The target is the protein-export protein SecB from Hypericibacter: MADAPFQPVSDPFAANQPPAGAPITVMGQFLKDLSFESPNMPALMEQAGRVPQGLIKVDVKARKLPQAEQQYEVMLSLRAEARHQDQVAYIAELQYGGLFQVGQIGTRMIEPLLLIEAPRLLFPFAREIIANIIQQAGFRAMLIHPIDFAMHYREQKSQGAAPAVV

The starting design is an 82-residue minibinder: DDEVDRRFVIVFEDEGRRVFVFLSFTYRRDKNGDSEYFRFRIRVAGFPNFFLLKLYLLRLIKDDDDRILFFLLRLLLIRLRR

Folding the sequences together gives this model.
């Protein structure tokens, strides 16, 4: 990282210009759905000083936007569930979306870009939203490790699931 | 018998399209305080500008006891406070 003093971000070759020939460009991000439910607020979690057992599920879907050349909506869905023994402490669900422009690439590469690379770009924001809602509800923050979206994509294809790109 | 059930619909325009935001909050606590149930949901129909959504949610803060609404608005506004 160069130690240049307070350079403005107005350099046309700096931060806000995508590289020439970039395969995917982020056009926007947005929240579609967020829910949090706690059937038994904090009495289950605070008495023992224990962190509940957490499970996170992920799903990725993409669709081509009508009337837009090579633009897609990618929806990252996260479900975080925490249990203490047999009792649900909380369930948090998030659908976090992004609009992406796909560059001039082979058609066989579009699906991996949308179902691996795009959700990888969205995930840090989605993870922050989920962690914050859990913490704001009075629970200890759930550690959400990076998700291997390439493995998720491969597993989804091997199971013969319905196409994730519509 | 503390029970709160609130629902809000926010409508605004973003880039010439209407955006609908549906908010729901449910809180129940029995009289003995033995259990507390909390649920909220935010659903968005449309492609909202994230900053406009935060501005509209800020306008929903009321001065009486809506800690649940304030909690949700803090969650959505954490990036703005930085």
């Amino acid at each position: 990282m160069a130690d240049a003093p307070f350079q403005p971000v107005s350099d046309p070759f700096a931060a806000n210009q995508p590289p020439a020939g970039a395969p995917i460009t982020v056009m926007g991000q947005f929240l579609k759905d967020l829910s949090f439910e706690s059937p038994n607020m904090p009495a289950l979690m605070e008495q023992a000083g224990r962190v509940p057992q957490g499970l996170i599920k992920v799903d990725v879907k993409a669709r081509k936007l009508p009337q837009a050349e090579q633009q897609y909506e990618v929806m990252l869905s996260l479900r975080a569930e925490a249990r203490h023994q047999d009792q649900v402490a909380y369930i948090a669900e998030l659908q976090y979306g992004g609009l992406f422009q796909v560059g001039q690439i082979g058609t066989r590469m579009i699906e991996p870009l949308l179902l691996i690379e795009a959700p990888r770009l969205l995930f840090p924001f989605a993870r922050e939203i989920i962690a914050n809602i859990i913490q704001q509800a009075g629970f200890r923050a759930m550690l959400i490790h990076p998700i291997d979206f390439a493995m998720h994509y491969r597993e989804q294809k091997s199971q013969g699931a319905a196409p994730a790109v519509v | 018998d503390d029970e709160v059930d609130r629902r809000f619909v926010i409508v605004f325009e973003d880039e010439g399209r209407r955006v609908f935001v549906f908010l729901s909050f449910t809180y129940r606590r029995d009289k003995n305080g033995d259990s507390e149930y909390f649920r909220f949901r935010i659903r968005v129909a449309g492609f909202p500008n994230f900053f406009l959504l935060k501005l509209y949610l800020l306008r929903l803060i009321k001065d009486d006891d809506d800690r649940i609404l304030f909690f949700l608005l803090r969650l959505l506004l954490i990036r703005l406070r930085r």

The site is an exposed strand of SecB, Gln29 to Ser38, together with the loop after it and a nearby helix bearing Ile133 and Gln136. The binder pairs its third strand with this strand through backbone hydrogen bonds and rests its second helix against the target's helix. All structures here, and all gains, losses and ties, are computational estimates rather than measurements. Every swap is made in the binder, on the best design so far, called the baseline.

If the binder is given phenylalanine 40 to tyrosine, valine 44 to tyrosine, phenylalanine 47 to histidine and isoleucine 78 to valine, it is predicted to bind worse. No reliable pose emerges, so only the old contacts offer clues. Binder Phe40 lies against the target's Leu34, Phe36 and Ile133, a greasy patch that may not welcome a hydroxyl, though any of the swaps could be responsible. The baseline stays.

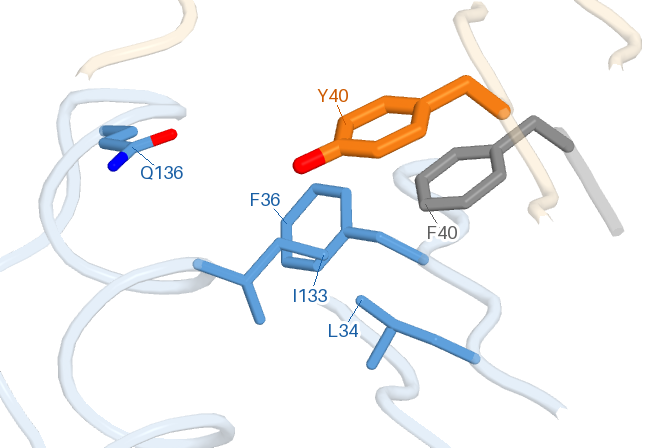
Phenylalanine 40 to tyrosine near the target's Leu34, Phe36, Ile133 and Gln136, with the old side chain gray, the new one orange and target residues blue. The close-ups each come from a single predicted structure, whose polar contacts are dashed; only those that persist from model to model count as bonds in the text.

The variant with serine 35 to proline, phenylalanine 40 to asparagine, arginine 41 to asparagine and arginine 43 to glutamine is predicted to lose affinity. Again the model cannot place the binder with confidence. Asparagine is small and polar for the patch Phe40 covers, and replacing Arg41 removes its salt bridge to the target's Asp33. Either could hurt, and the design is dropped.

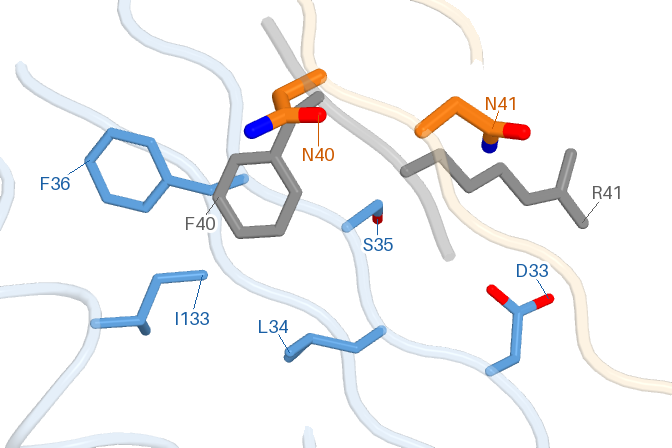
Phenylalanine 40 and arginine 41 to asparagine, overlaid on the earlier pose beside the target's Asp33, Leu34, Phe36 and Ile133.

Changing glutamate 36, phenylalanine 47 and phenylalanine 50 all to tyrosine gives far better predicted binding. Tyr36 keeps the backbone bond to the target's Met41 and adds packing on Pro42. Tyr47 still lies on the target's Phe30, but also meets Lys32 and hydrogen-bonds to Arg63 and Glu73. Tyr50, where phenylalanine only grazed the target's Leu31, packs on Leu31, Tyr96 and Ile129 and forms a backbone bond with Gln29. Tyrosine plausibly suits places where oily and polar surfaces meet, though the credit cannot be divided. This becomes the baseline.

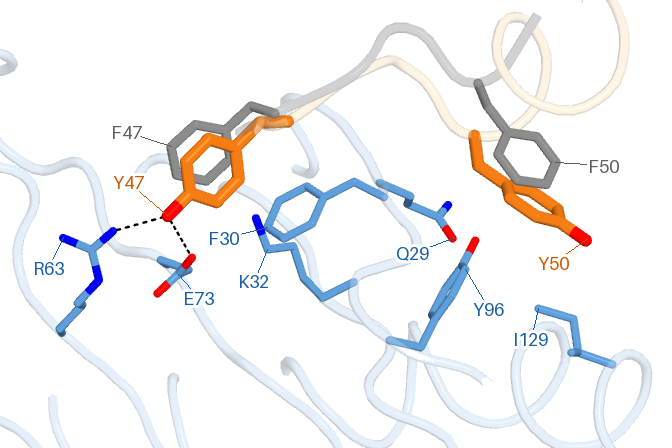
Phenylalanines 47 and 50 to tyrosine among the target's Gln29, Phe30, Lys32, Arg63, Glu73, Tyr96 and Ile129.

Our calculations indicate that leucine 53 to phenylalanine, phenylalanine 71 to histidine and arginine 82 to glutamate are together about neutral toward complex formation. Position 53 packs on the target's Leu31 with either side chain. His71 gives up the old ring's contact with the target's Ile133 and Gln136, which suggests that contact is dispensable. The baseline is unchanged.

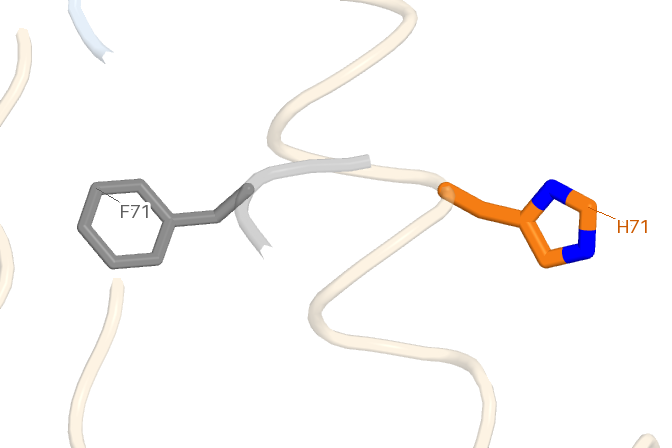
Phenylalanine 71 to histidine, with the old binder overlaid on the new pose and no target residue near enough to draw.

Introducing arginine 74 to tyrosine and leucine 76 to methionine leaves predicted affinity about the same. Tyr74 loses the arginine's hydrogen bonding to the target's Gln136, and Met76 merely brushes that residue. Binder Tyr50 adds packing on the target's Phe30, perhaps offsetting the loss. Neither swap is kept.

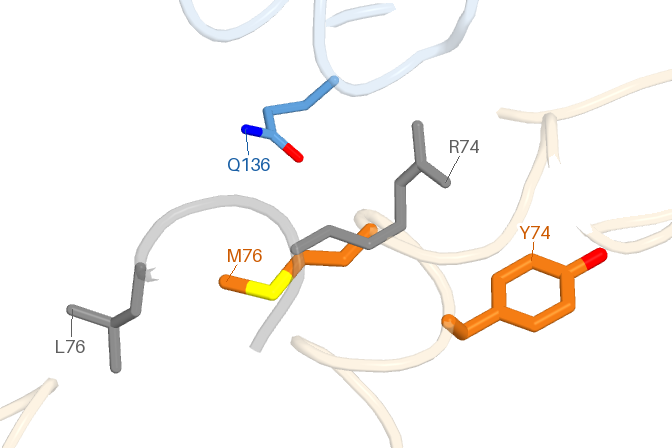
Arginine 74 to tyrosine and leucine 76 to methionine near the target's Gln136, with the old binder overlaid on the new pose.

With isoleucine 78 to leucine and arginine 79 to asparagine, the binder is expected to bind no differently. Both new side chains only skim the end of the target's helix, around Ala137 and Gly138. The old ones did little there either, so the baseline stands.

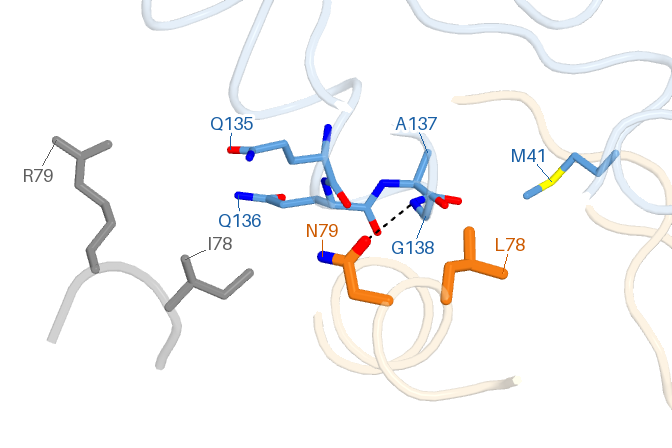
Isoleucine 78 to leucine and arginine 79 to asparagine by the target's Gln136, Ala137 and Gly138, with the old binder overlaid on the new pose.

The variant carrying tyrosine 36 to lysine, phenylalanine 38 to alanine and leucine 75 to proline is expected to keep roughly the baseline's affinity. Ala38 loses packing on the target's Phe36, Lys36 trades the target's Pro42 for Leu44, and Pro75 gives up a faint touch on its helix. The backbone bonds to the target's Met41 and Ser38 survive, so this end of the strand may depend more on pairing than on side chains. The design is set aside.

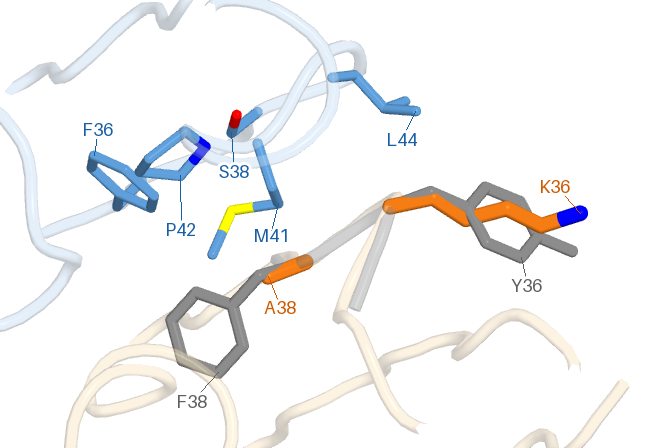
Tyrosine 36 to lysine and phenylalanine 38 to alanine beside the target's Phe36, Ser38, Met41, Pro42 and Leu44.

The design with valine 4 to isoleucine, asparagine 49 to serine, arginine 74 to tyrosine and leucine 77 to glycine shows better predicted binding. Ile4 makes no lasting contact, and Ser49 stays marginal. This time Tyr74 packs on the target's Gln136 and keeps a backbone bond to it, while binder Leu76 gains one to the target's Asn132. Binder Val44 and Tyr50 lose some contacts. Since Tyr74 brought no gain earlier, a flexible Gly77 may be helping this segment settle, but that is untested. These swaps enter the baseline.

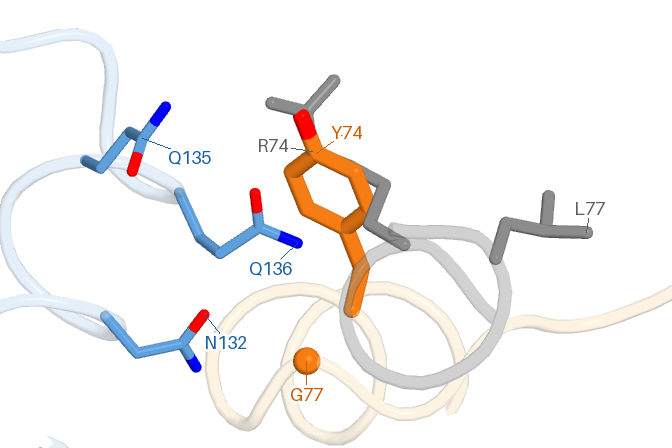
Arginine 74 to tyrosine and leucine 77 to glycine near the target's Asn132, Gln135 and Gln136.

Our calculations indicate that aspartate 34 to proline, arginine 43 to valine and tyrosine 47 to alanine strongly disfavor complex formation. Ala47 loses all the tyrosine's contacts with the target's Phe30, Lys32, Arg63 and Glu73. The pose shifts, and binder Tyr50 comes off the target's Leu31 and Ile129. Positions 34 and 43 touch only lightly before and after, making the missing ring the leading suspect. The baseline holds.

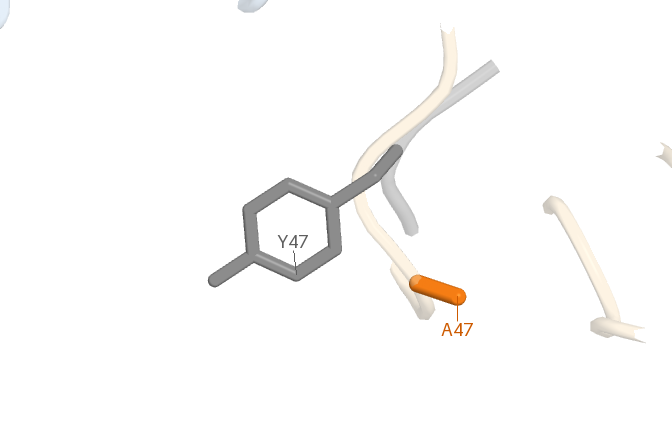
Tyrosine 47 to alanine, with the old binder overlaid on the new pose and no target residue within drawing range.

Introducing tyrosine 36 to glutamate, alanine 45 to aspartate and tyrosine 74 to arginine leaves computed affinity essentially unchanged. Glu36 retains only packing on the target's Met41, Arg74 just grazes Gln136, and Asp45 forms no salt bridge with the target's nearby Lys32. Nothing is carried forward, but restoring Glu36 so cheaply suggests the earlier tyrosine gain came mainly from positions 47 and 50.

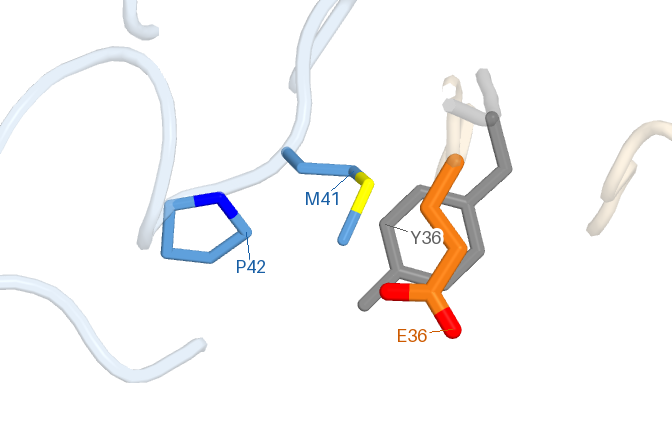
Tyrosine 36 to glutamate beside the target's Met41 and Pro42.

If the binder is given arginine 39 to glutamate and glycine 46 to glutamine, it is predicted to bind far worse. Arg39 packed on the target's Glu37, and Glu39 now puts like charges close together. Gln46 loses the glycine's backbone bond to the target's Lys32, perhaps because the loop needs a conformation that glycine adopts most easily. Both explanations are plausible, and both swaps are discarded.

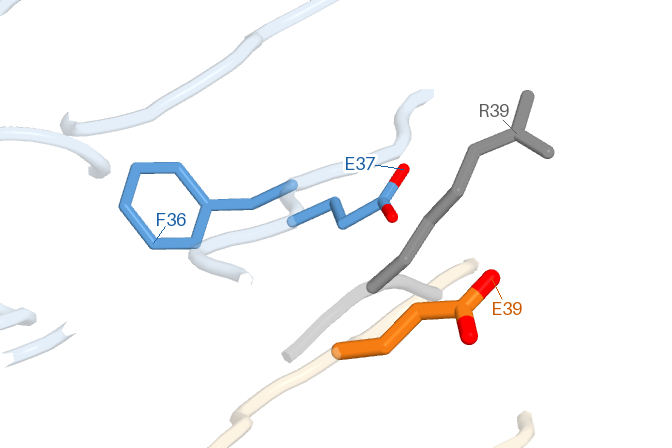
Arginine 39 to glutamate next to the target's Phe36 and Glu37.

The variant with serine 49 to leucine and leucine 75 to phenylalanine is predicted to lose affinity. Leu49 picks up the target's Gly28, and Phe75 packs on the target's Leu34 instead of Ala137. Meanwhile, binder Tyr47 loses the target's Lys32, and binder Leu76 its bond to Asn132. The added bulk may nudge these neighbors out of place, so the baseline remains despite the new contacts.

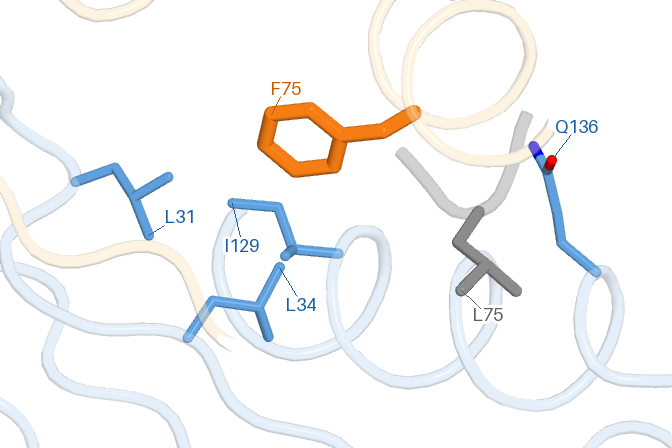
Leucine 75 to phenylalanine with the target's Leu31, Leu34, Ile129 and Gln136, the old binder overlaid on the new pose.

Combining isoleucine 42 to arginine, glycine 46 to aspartate, tyrosine 47 to phenylalanine and serine 49 to phenylalanine gives much poorer predicted binding. No dependable pose is found. Arg42 would put a charge where isoleucine packs on the target's Leu34, Asp46 replaces the loop glycine, and Phe47 lacks the hydroxyl for bonding to the target's Arg63 and Glu73. These possible causes cannot be separated, and the design is dropped.

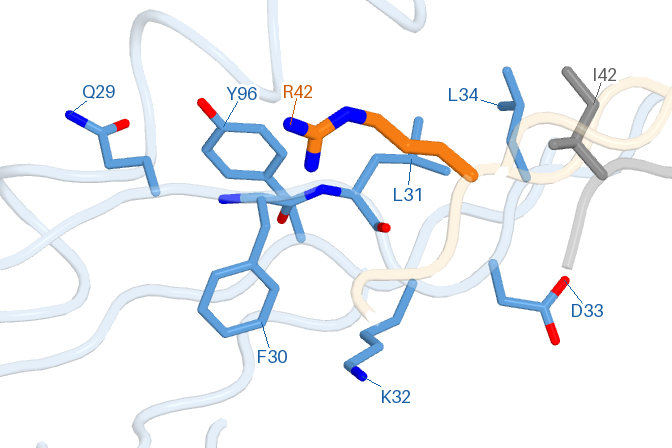
Isoleucine 42 to arginine, overlaid on the earlier pose along the target's Gln29 to Leu34 and Tyr96.

Our calculations indicate that tyrosine 36 to serine with tyrosine 47 to leucine strongly disfavors the complex. Ser36 preserves the contacts with the target's Met41 and Pro42. Leu47 still reaches the target's Phe30 but loses Lys32, Arg63 and Glu73, and binder Tyr50 again leaves the target's Leu31 and Ile129. Position 36 has tolerated other residues, so hydrophobic bulk alone at 47 is probably insufficient. The baseline stays.

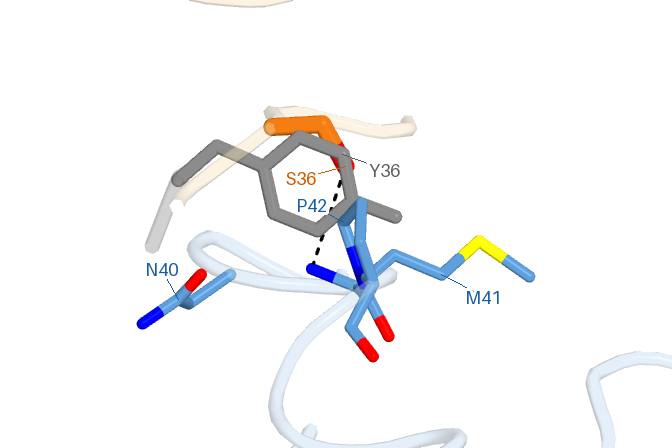
Tyrosine 36 to serine near the target's Asn40, Met41 and Pro42.

Introducing serine 35 to glycine and alanine 45 to serine leaves modelled affinity about where it was. Position 35 remains at the fringe, by the target's Pro42. Ser45 and binder Val44 gain backbone bonds to the target's Lys32, yet these bring no clear benefit, and the swaps are not kept.

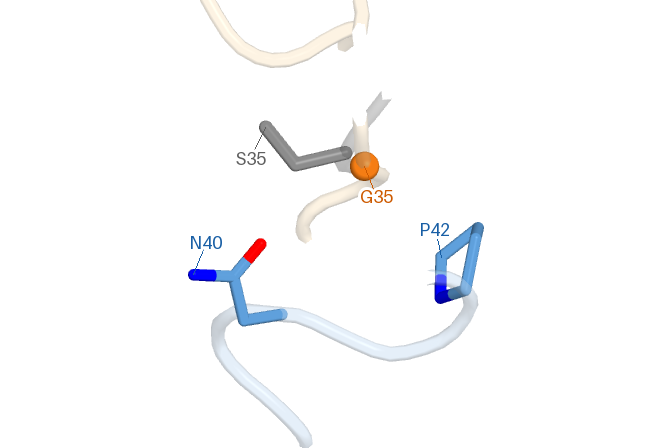
Serine 35 to glycine near the target's Asn40 and Pro42.

Given aspartate 34 to arginine and arginine 43 to glutamine, the binder is expected to bind much as before. Arg34 loses a faint touch on the target's Pro42, and position 43 skims the target's Lys32 and Asp33 with either residue. Charge seems to matter little at these peripheral positions. The baseline is retained.

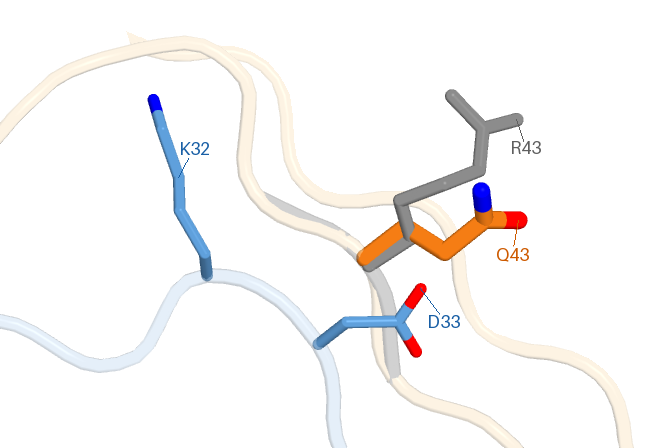
Arginine 43 to glutamine beside the target's Lys32 and Asp33.

The variant with glycine 33 to valine and tyrosine 74 to serine is predicted to gain affinity. Val33 has no stable contact, and Ser74 gives up the tyrosine's hold on the target's Gln136. Binder Arg79 now hydrogen-bonds to that glutamine, and binder Val44 regains a bond to the target's Lys32 as Tyr47 leaves it. The small serine may make room for Arg79, although Val33 could also contribute by stiffening its loop. This becomes the baseline.

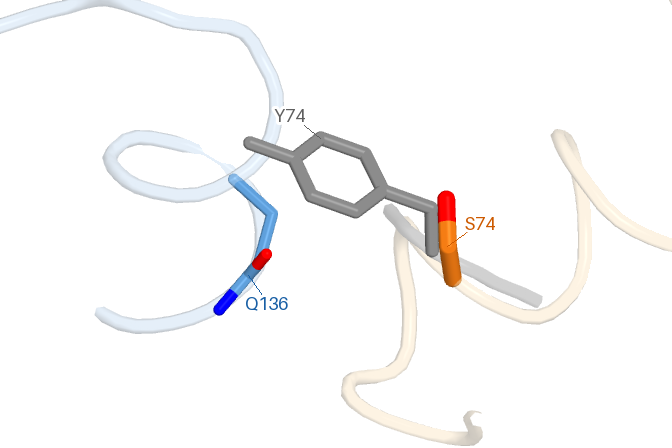
Tyrosine 74 to serine beside the target's Gln136.

The design with phenylalanine 12 to isoleucine, aspartate 34 to proline and serine 74 to tyrosine shows poorer predicted binding. Tyr74 recovers its contacts with the target's Gln136 while binder Arg79 loses its bond there, consistent with competition between them. Ile12 is off the interface and Pro34 at its edge, but either might disturb the binder's fold. The swaps are rejected.

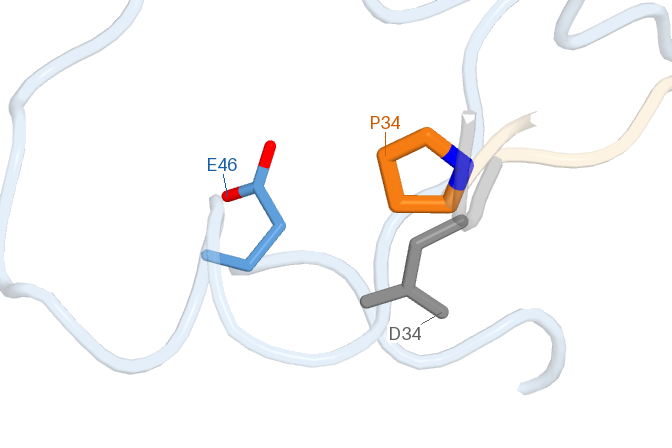
Aspartate 34 to proline near the target's Glu46.

The best design overall is therefore the one that introduced Val33 and Ser74, and it also carries Ile4, Tyr36, Tyr47, Ser49, Tyr50 and Gly77. It has a confidently modelled interface and is predicted to bind far better than the start.

Its sequence is: DDEIDRRFVIVFEDEGRRVFVFLSFTYRRDKNVDSYYFRFRIRVAGYPSYFLLKLYLLRLIKDDDDRILFFLLSLLGIRLRR

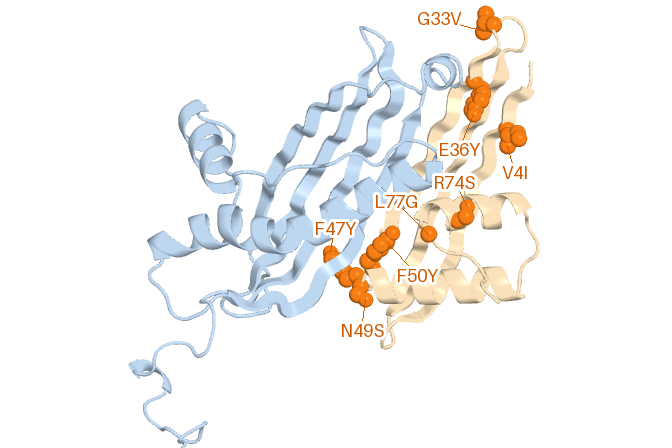
The final complex, with the target pale blue, the binder pale orange and side chains that differ from the start as orange spheres.

Against SecB, the predictions favor a binder strand, residues 36 to 44, paired backbone to backbone with the target from Lys32 to Met41. Along it they favor hydrophobic Phe40 and Ile42 facing the target's Ile133 and Leu34, and positive Arg39 and Arg41 facing its Glu37 and Asp33. Just past the strand, they favor Gly46 for its backbone bond to the target's Lys32, Tyr47 on the target's Phe30, and Tyr50 on its Leu31 and Ile129. Every design that replaces Tyr47 is predicted to be worse, although its hydrogen bonds to the target's Arg63 and Glu73 are not evident in the final model.

At the target's helix, the predictions lean toward a small residue at binder position 74, with Leu76 bonding through its backbone to the target's Asn132 and Arg79 reaching Gln136. Binder positions 36, 43 and 45 look tolerant. The predictions argue against polar or charged residues at 40 and 42, a negative charge at 39, replacing Gly46, proline at 34, and extra bulk at 49 and 75. Because every swap is tested alongside others, these preferences remain inferences.